# Minibinder design against the N-terminal domain of an Anaerobium acetethylicum resolvase

The target was the N-terminal domain of a resolvase from Anaerobium acetethylicum.

Target sequence: MEEHVRICIYVRSNDRSSKLDTRLEELLEFAKQHSLKVTKCIVEIDEAGDISREGIKQLLRGLCDGEYEMILITSIDTITKCGKEIHSFLETVERYGKSLYSVGDGKKLTINSYSIS

Starting binder: NRLPETNEELIRELEEQGLEEGARLLREVLEELEHAPPSEYYFLVARAVRIALKYGINFILPNFPPQ

Structure prediction before any mutation:
């Protein structure tokens, strides 16, 4: 039962390819199927993928402020590909007492899920 | 790159860049979204995102109506 779970959808791509549209459709369909309340949608075209980019700052600010309880992404690569930054991001989400869900992995992402080799 | 923090700011950025058709289309979709029944909600969100992407702007859609 995930009714009333408020989420932010986050999507990033290197360019405006059809893959961006596909990722968005997958996330919106997932939200529809699970009755998730989309309160914000952040879409970035950004080649660098640096975790300090404005989209990530706004994503974490809204999470901290309680605008939503969960971040919905296709995979962690959309946040960052750097393992150290992945851990930092997950630590922040857990410190806020919130959730990050990856549709591509079919699960919530936690520090423990990335600490198990 | 600075992201718009509100839908009004997003529309204004399109207008400032001379992308008046994009701004008009986006305003219309966002107004429709405010009153959308649940069956229309996700399609309108997708359309709004596609308009913003077509005109080259990063995008935040805050404060959607509940399902």
């Amino acid at each position: 039962m995930e009714e009333h779970v408020r989420i932010c959808i986050y999507v990033r791509s290197n360019d405006r390819s059809s893959k961006l549209d596909t990722r968005l459709e997958e996330l919106l369909e997932f939200a529809k199927q699970h009755s998730l309340k989309v309160t914000k949608c952040i879409v970035e075209i950004d080649e660098a993928g640096d975790i300090s980019r404005e989209g990530i700052k706004q994503l974490l600010r809204g999470l901290c402020d309680g605008e939503y309880e969960m971040i919905l992404i296709t995979s962690i690569d959309t946040i960052t590909k750097c393992g150290k930054e992945i851990h930092s991001f997950l630590e922040t989400v857990e410190r806020y007492g919130k959730s990050l869900y990856s549709v591509g992995d079919g699960k919530k992402l936690t520090i423990n899920s990335y600490s198990i080799s | 790159n600075r992201l718009p923090e509100t839908n009004e700011e997003l529309i204004r950025e399109l207008e400032e860049q001379g992308l008046e058709e994009g701004a008009r289309l986006l305003r219309e979709v966002l107004e429709e979204l405010e009153h959308a029944p649940p069956s229309e909600y996700y399609f309108l969100v997708a359309r709004a995102v596609r308009i913003a992407l077509k005109y080259g702007i990063n995008f935040i859609l805050p404060n959607f109506p509940p399902q």

All structures and effects on binding described here were computed, and none has been checked by experiment.

## The binder's strand and N-terminal loop

The first design made the swap Ile60Phe in the binder's strand, where isoleucine lay against the target's Lys40, Ile42 and Gln58. Predicted affinity was essentially unchanged, and the starting binder remained the baseline. Phe60 packed on target Val43 and hydrogen-bonded to it backbone to backbone, while binder Phe64 reached the target's Lys40 and Cys41. Binder Leu3 and Asn58 both stopped packing on target Glu44, so gains and losses may have canceled.

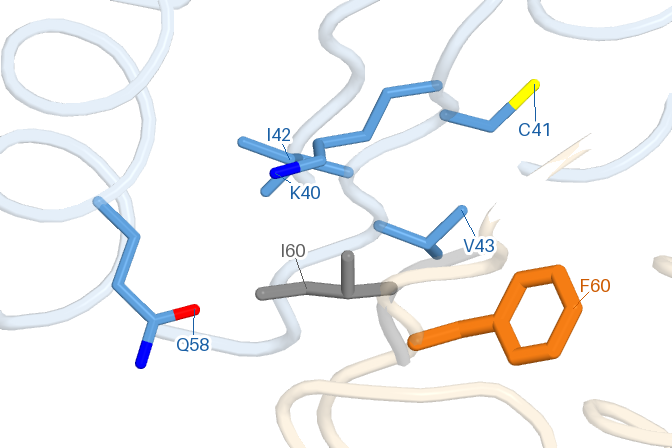
Ile60Phe beside target Lys40, Cys41, Ile42, Val43 and Gln58, with the old side chain in gray, the new one in orange and target residues in blue. Only one of the repeated predictions is pictured each time, with dashes for its possible hydrogen bonds; the text follows the consensus of the predictions, so the two can differ.

Next came Tyr42Glu/Phe59Trp/Pro62Gln. Tyr42, in the binder's third helix, rested on target Ala31, Lys32 and Val38 and hydrogen-bonded to the backbone of Leu36. Phe59 paired with target Val43, and Pro62 only grazed Thr39 and Lys40. The combination was computed to be unfavorable and was dropped. No reliable bound arrangement emerged. Losing the ring at position 42 could have contributed, but no swap could be singled out.

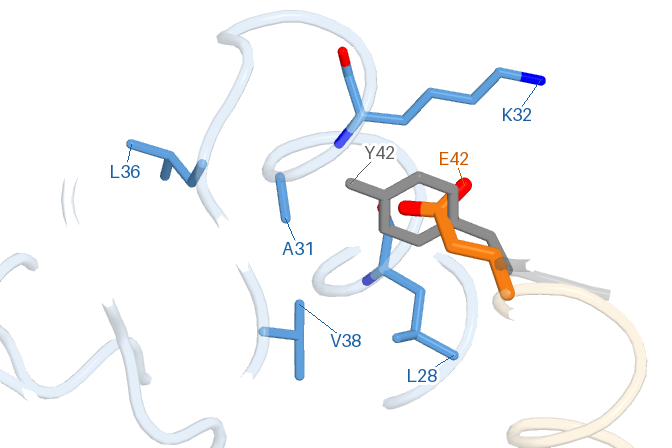
Tyr42Glu near target Leu28, Ala31, Lys32, Leu36 and Val38.

Glu5Asp shortened an acidic side chain in the binder's N-terminal loop that formed a salt bridge with target Arg61 but also sat near the like-charged Glu54. The swap was expected to neither help nor hurt, and the baseline stood. Asp5 hydrogen-bonded to target Gln58 instead. Giving up an attraction and a repulsion together plausibly left little net effect.

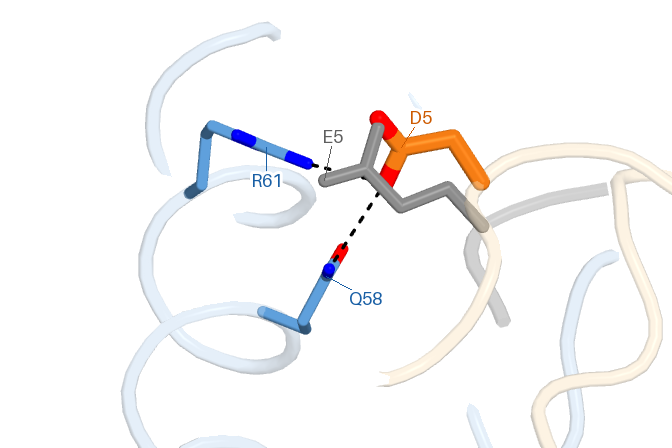
Glu5Asp with target Gln58 and Arg61.

One residue earlier, Pro4Arg replaced a proline that only brushed target Gln58. This was expected to reduce affinity, so proline stayed. The model could not place the binder with confidence. Such a light contact did not explain the result, although proline restricts the backbone and may have held the loop in a useful shape.

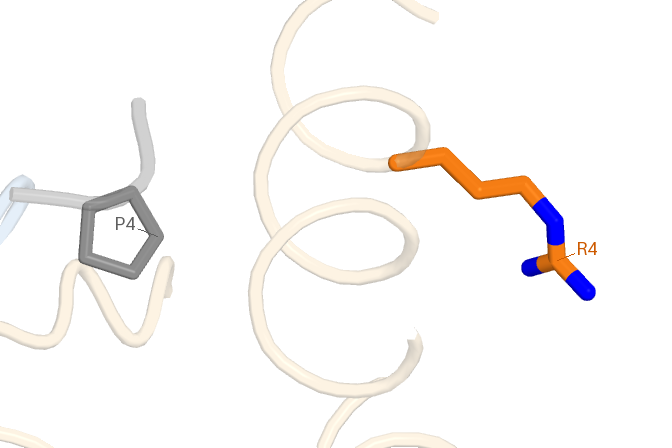
Pro4Arg laid onto the earlier design's pose, with no target residue near enough to be drawn.

## Helix 3 and the loop that follows it

Tyr41Asp removed a binder ring that packed on target Val38 and hydrogen-bonded to its backbone. The computed effect was neutral, and the swap was not kept. Asp41 formed a salt bridge with target Lys37, while binder Glu5 lost its bridge to Arg61. A charge pair apparently could stand in for the ring at this spot.

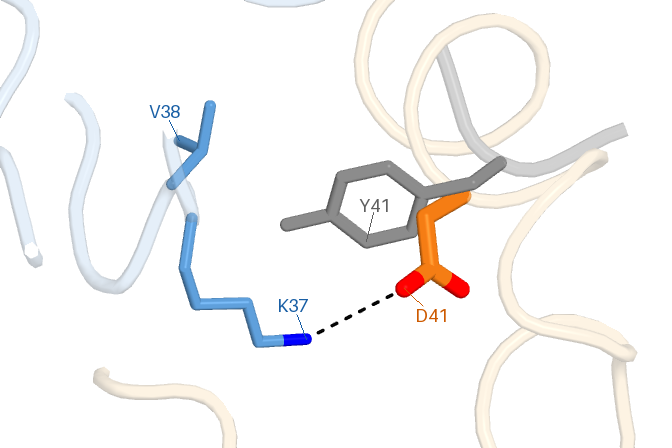
Tyr41Asp next to target Lys37 and Val38.

In the loop between the binder's helix and strand, Ile57Leu altered a residue in only marginal contact with target Arg16. Expected affinity stayed about the same, as did the baseline. Leu57 skimmed the target's Arg16 and Ile45. Neither isomer engaged the target much, which probably explained the indifference.

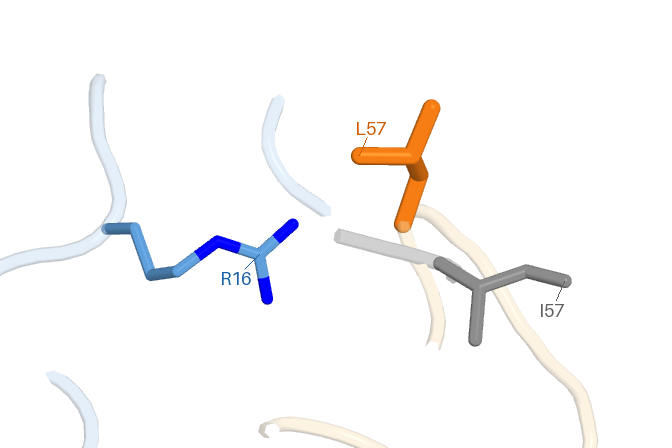
Ile57Leu near target Arg16.

Tyr42His put a smaller ring where the binder's tyrosine met target Ala31, Lys32, Leu36 and Val38. It was expected to enhance affinity, and this design became the baseline. His42 hydrogen-bonded to the backbones of target Ala31 and Leu36 and packed on Ala31, Lys32 and Ser35. Nearby, binder Val45 picked up target Val38, and Tyr41 moved its packing to Lys37. A compact polar ring likely suited the end of the target's helix, where backbone groups are exposed to hydrogen-bonding partners.

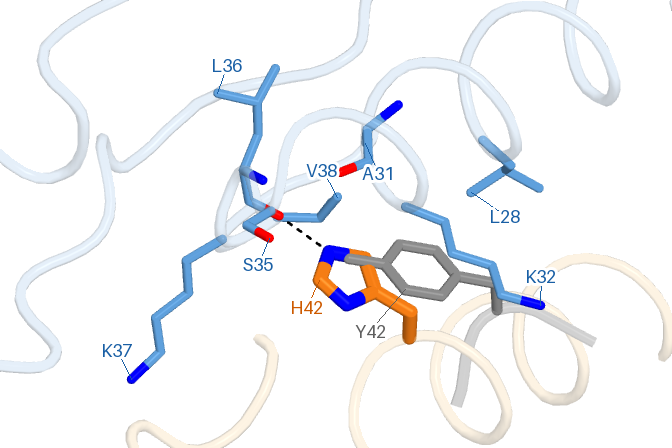
Tyr42His among target Leu28, Ala31, Lys32, Ser35, Leu36, Lys37 and Val38.

Tyr41Phe/His42Gln/Phe64Met changed that histidine along with two other binder residues. Tyr41 touched target Lys37 and hydrogen-bonded to the Val38 backbone, and Phe64 lay on Thr39. Together the swaps were expected to hurt binding, and they were discarded. The complex had no dependable modeled structure. As in the design containing Tyr42Glu, position 42 had lost its ring, but the accompanying swaps again left the cause open.

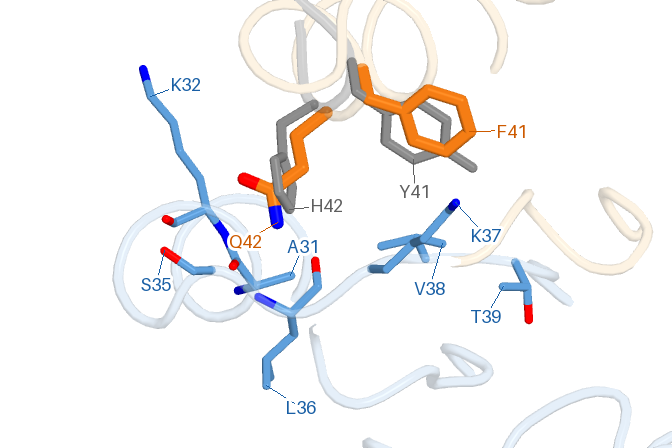
His42Gln and Tyr41Phe laid onto the earlier design's pose, near target Ala31, Lys32 and Ser35 through Thr39.

## The strand and its flanking loops

Ile60Phe/Leu61His/Phe64Trp introduced new rings along the binder's C-terminal stretch. Ile60 packed on target Lys40, Ile42 and Gln58, Leu61 paired its backbone with Cys41, and Phe64 touched Thr39. The design was computed to be unfavorable and was set aside. No trustworthy binding mode was found. Because Ile60Phe alone had been neutral, suspicion fell on the other swaps or on the combination.

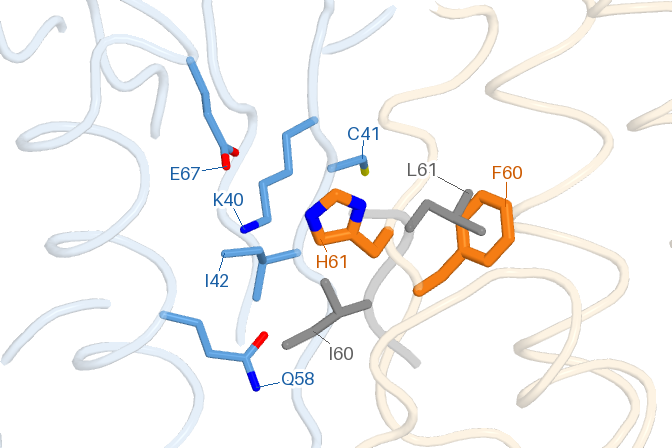
Ile60Phe and Leu61His with target Lys40, Cys41, Ile42, Gln58 and Glu67.

Leu3His/Ile60Tyr/Phe64Met revisited binder positions 60 and 64, with the contacts just described, and also replaced Leu3, which leaned on target Glu44 and Glu54. A reduction in affinity was expected, so the baseline held. Here too the binder's placement was uncertain. Every design that replaced Phe64 had ended this way, which suggested a role for it, though it was never swapped alone.

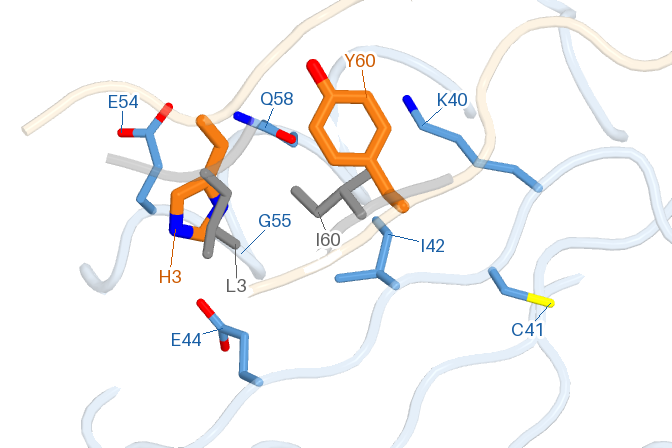
Leu3His and Ile60Tyr near target Lys40, Cys41, Ile42, Glu44, Glu54, Gly55 and Gln58.

Leu61Val/Pro62Phe changed adjacent residues of the binder's strand. Leu61 supplied the backbone pairing with target Cys41, whereas Pro62 hardly reached Thr39 and Lys40. The pair was computed to be favorable, and both swaps entered the baseline.

The binder shifted on the target. Phe62 took over the pairing with Cys41 and packed against it, while Val61 lay on Lys40 and Ile42. In helix 3, His42 now met target Leu28, Ala46 met Glu25, and Val49 reached Val43. Proline lacks a backbone NH, so replacing it may have let the strand pair in a new register, and valine is well suited to strands. The contributions of the two swaps were not separated.

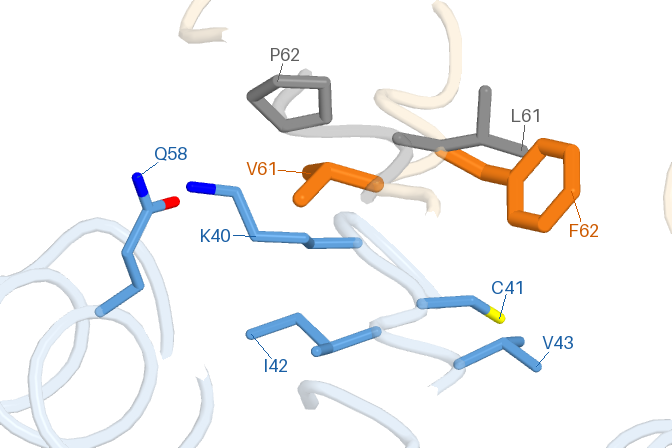
Leu61Val and Pro62Phe along target Lys40, Cys41, Ile42, Val43 and Gln58.

Just before the binder's strand, Asn58Phe replaced a residue that packed on target Ile45 and hydrogen-bonded to it through the backbone. The swap was expected to hurt, and asparagine was retained. Phe58 kept both interactions and added packing on target Arg16, while binder Gln67 lost a backbone hydrogen bond to Lys37. The local contacts did not account for the decline. Asparagine may simply have fitted the loop's backbone shape better.

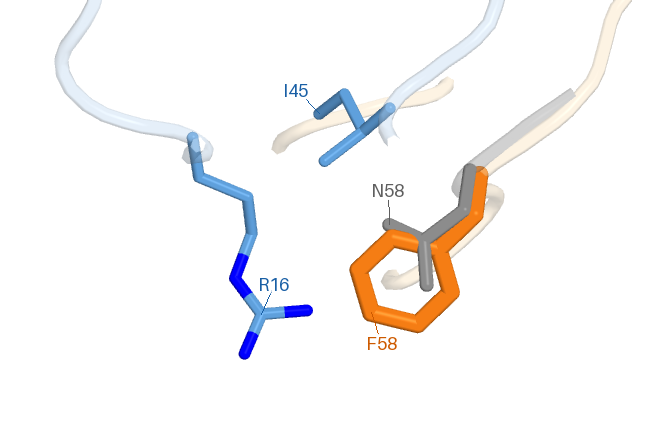
Asn58Phe beside target Arg16 and Ile45.

## Side chains of helix 3 and the strand

Tyr41Asn/Val49Tyr/Phe59Gly was spread across the binder. Tyr41 by now had no consistent target contact, Val49 sat on target Leu24 and Val43, and Phe59 covered Ile42, Glu44, Gly55 and Gln58. This set was expected to reduce affinity and was not adopted. Asn41 stayed out of steady contact, Tyr49 extended to the target's Leu20 and Asp21, and Gly59 barely reached Val43 and Glu44. Glycine's lost packing and weak preference for strands offered one explanation, and crowding by tyrosine another.

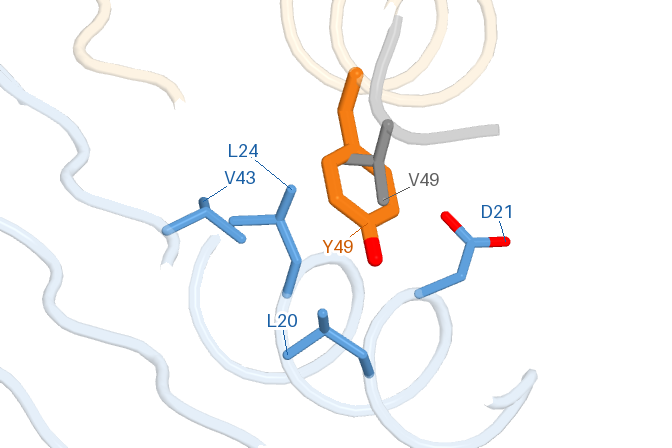
Val49Tyr against target Leu20, Asp21, Leu24 and Val43.

Phe62Tyr added a hydroxyl to the binder ring that packed on target Cys41, at a position also paired with that residue's backbone. The change was computed to be unfavorable, leaving phenylalanine in place. Tyr62 preserved the backbone pairing but lost the packing. The hydroxyl probably fitted poorly in this nonpolar spot.

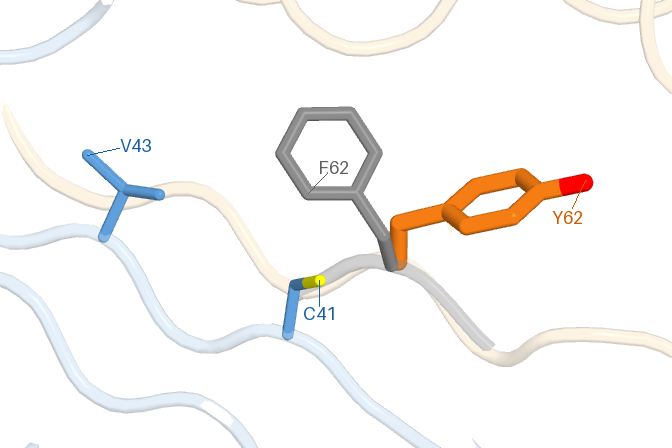
Phe62Tyr with target Cys41 and Val43.

His42Phe exchanged the binder's ring at position 42, which since the shift had rested on target Leu28. No appreciable change in affinity was expected, and histidine stayed. Phe42 packed on target Glu25 as well as Leu28. With histidine's earlier hydrogen bonds gone in this pose, either ring seemed able to do the job.

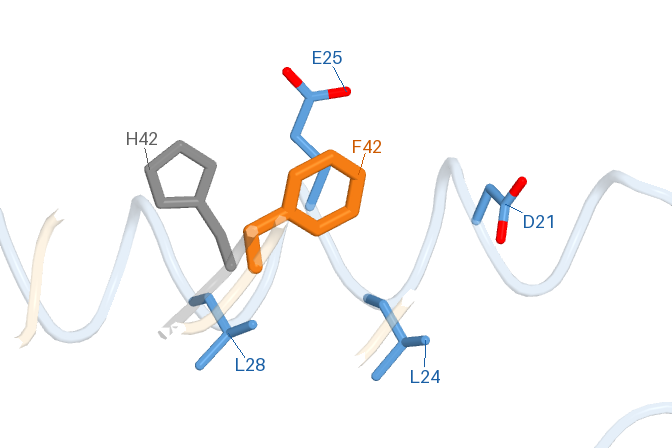
His42Phe near target Asp21, Leu24, Glu25 and Leu28.

Leu3Ile/Asn58Phe involved the binder's contact with target Glu54 at position 3 and its pairing and packing with Ile45 at position 58. It was expected to hurt binding, and the baseline was kept. Both new residues held the same contacts as the old ones, which therefore gave no explanation. Asn58Phe was the likelier cause, having been unfavorable by itself.

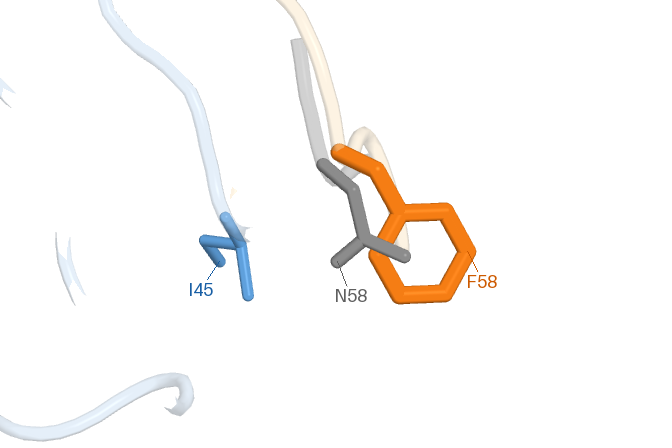
Asn58Phe next to target Ile45.

Leu3Ala/Val49Asn/Pro66Val altered binder residues that respectively touched target Glu54, packed on Leu24 and Val43, and lightly met Lys37. The design was computed to be about level with the baseline and did not replace it. Ala3 and Val66 kept their predecessors' contacts, while Asn49 traded nonpolar packing for a hydrogen bond to target Asp21. That bond may have offset the lost packing, though the other swaps could also have played a part.

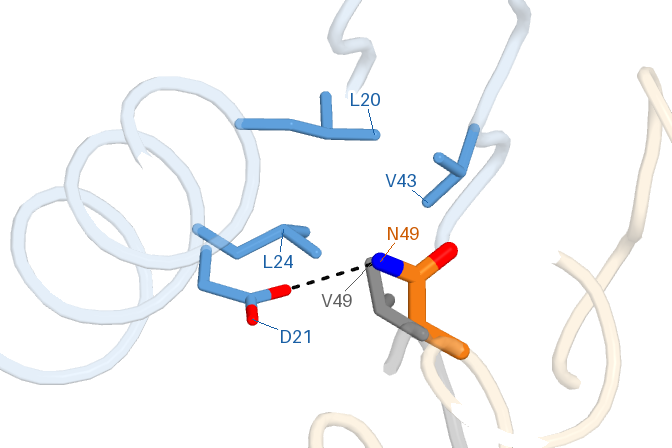
Val49Asn among target Leu20, Asp21, Leu24 and Val43.

In Asn1Ser/Phe59Arg/Ile60Phe, binder Asn1 had no stable partner, Phe59 lay across target Ile42, Glu44, Gly55 and Gln58, and Ile60 paired with the Val43 backbone. The design was expected to enhance affinity greatly, and it became the baseline.

Arg59 packed on target Glu44 and Asp46 and formed salt bridges with both. Phe60 kept the pairing with Val43 and added side-chain packing, while Ser1 only grazed Glu54. A positive charge facing this acidic patch was a plausible source of the gain, but no design isolated it. Ile60Phe had been neutral before the pose shifted and may have mattered more afterward.

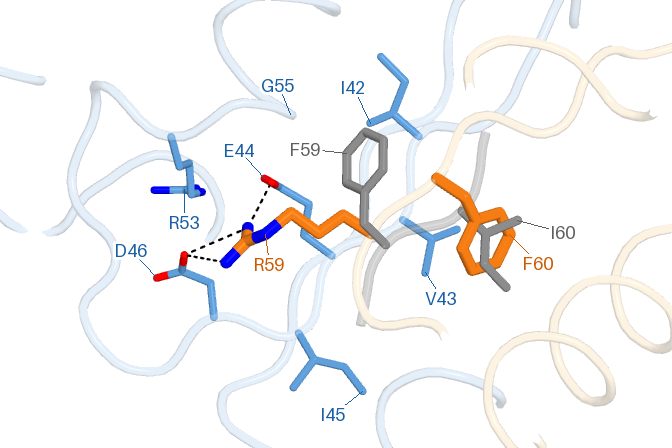
Phe59Arg and Ile60Phe with target Ile42, Val43, Glu44, Ile45, Asp46, Arg53 and Gly55.

## The whole interface

That design was the best overall, with a confidently modeled interface and predicted binding far stronger than the starting binder's. It carried Asn1Ser/Tyr42His/Phe59Arg/Ile60Phe/Leu61Val/Pro62Phe.

Final binder: SRLPETNEELIRELEEQGLEEGARLLREVLEELEHAPPSEYHFLVARAVRIALKYGINRFVFNFPPQ

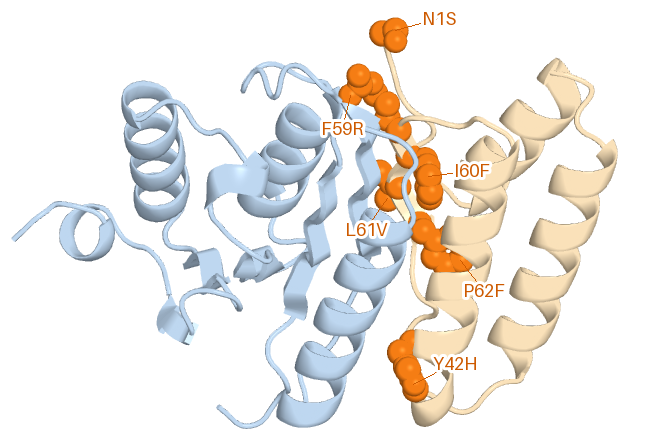
The final complex, with the target in pale blue, the binder in pale orange and side chains that differ from the start as orange spheres.

The predictions favored a binder that paired along the target's strand, with binder residues 58, 60, 62 and 64 hydrogen-bonding to the backbones of target Ile45, Val43, Cys41 and Thr39. The preferred side chains were asparagine at 58, arginine at 59 facing target Glu44 and Asp46, valine at 61, and phenylalanine at 60, 62 and 64. Phe64 lay against the target's Leu28 and the stretch from Val38 to Cys41.

Helix 3 supplied the other main surface. A ring at binder position 42, either histidine or phenylalanine, joined Val45 on target Leu28. Binder Val49 and Leu53 covered the nonpolar patch of target Leu20, Leu24, Val43 and Ile45, although asparagine at 49 was tolerated in one combination. Binder Arg50, never varied, formed salt bridges with target Asp21 and Glu25.

The clearest swaps to avoid, by these predictions, were arginine for Pro4, phenylalanine for Asn58 and tyrosine for Phe62. Removing the ring at 42, replacing Phe64, or putting glycine or tryptophan at 59 also looked risky, but those changes were seen only alongside others.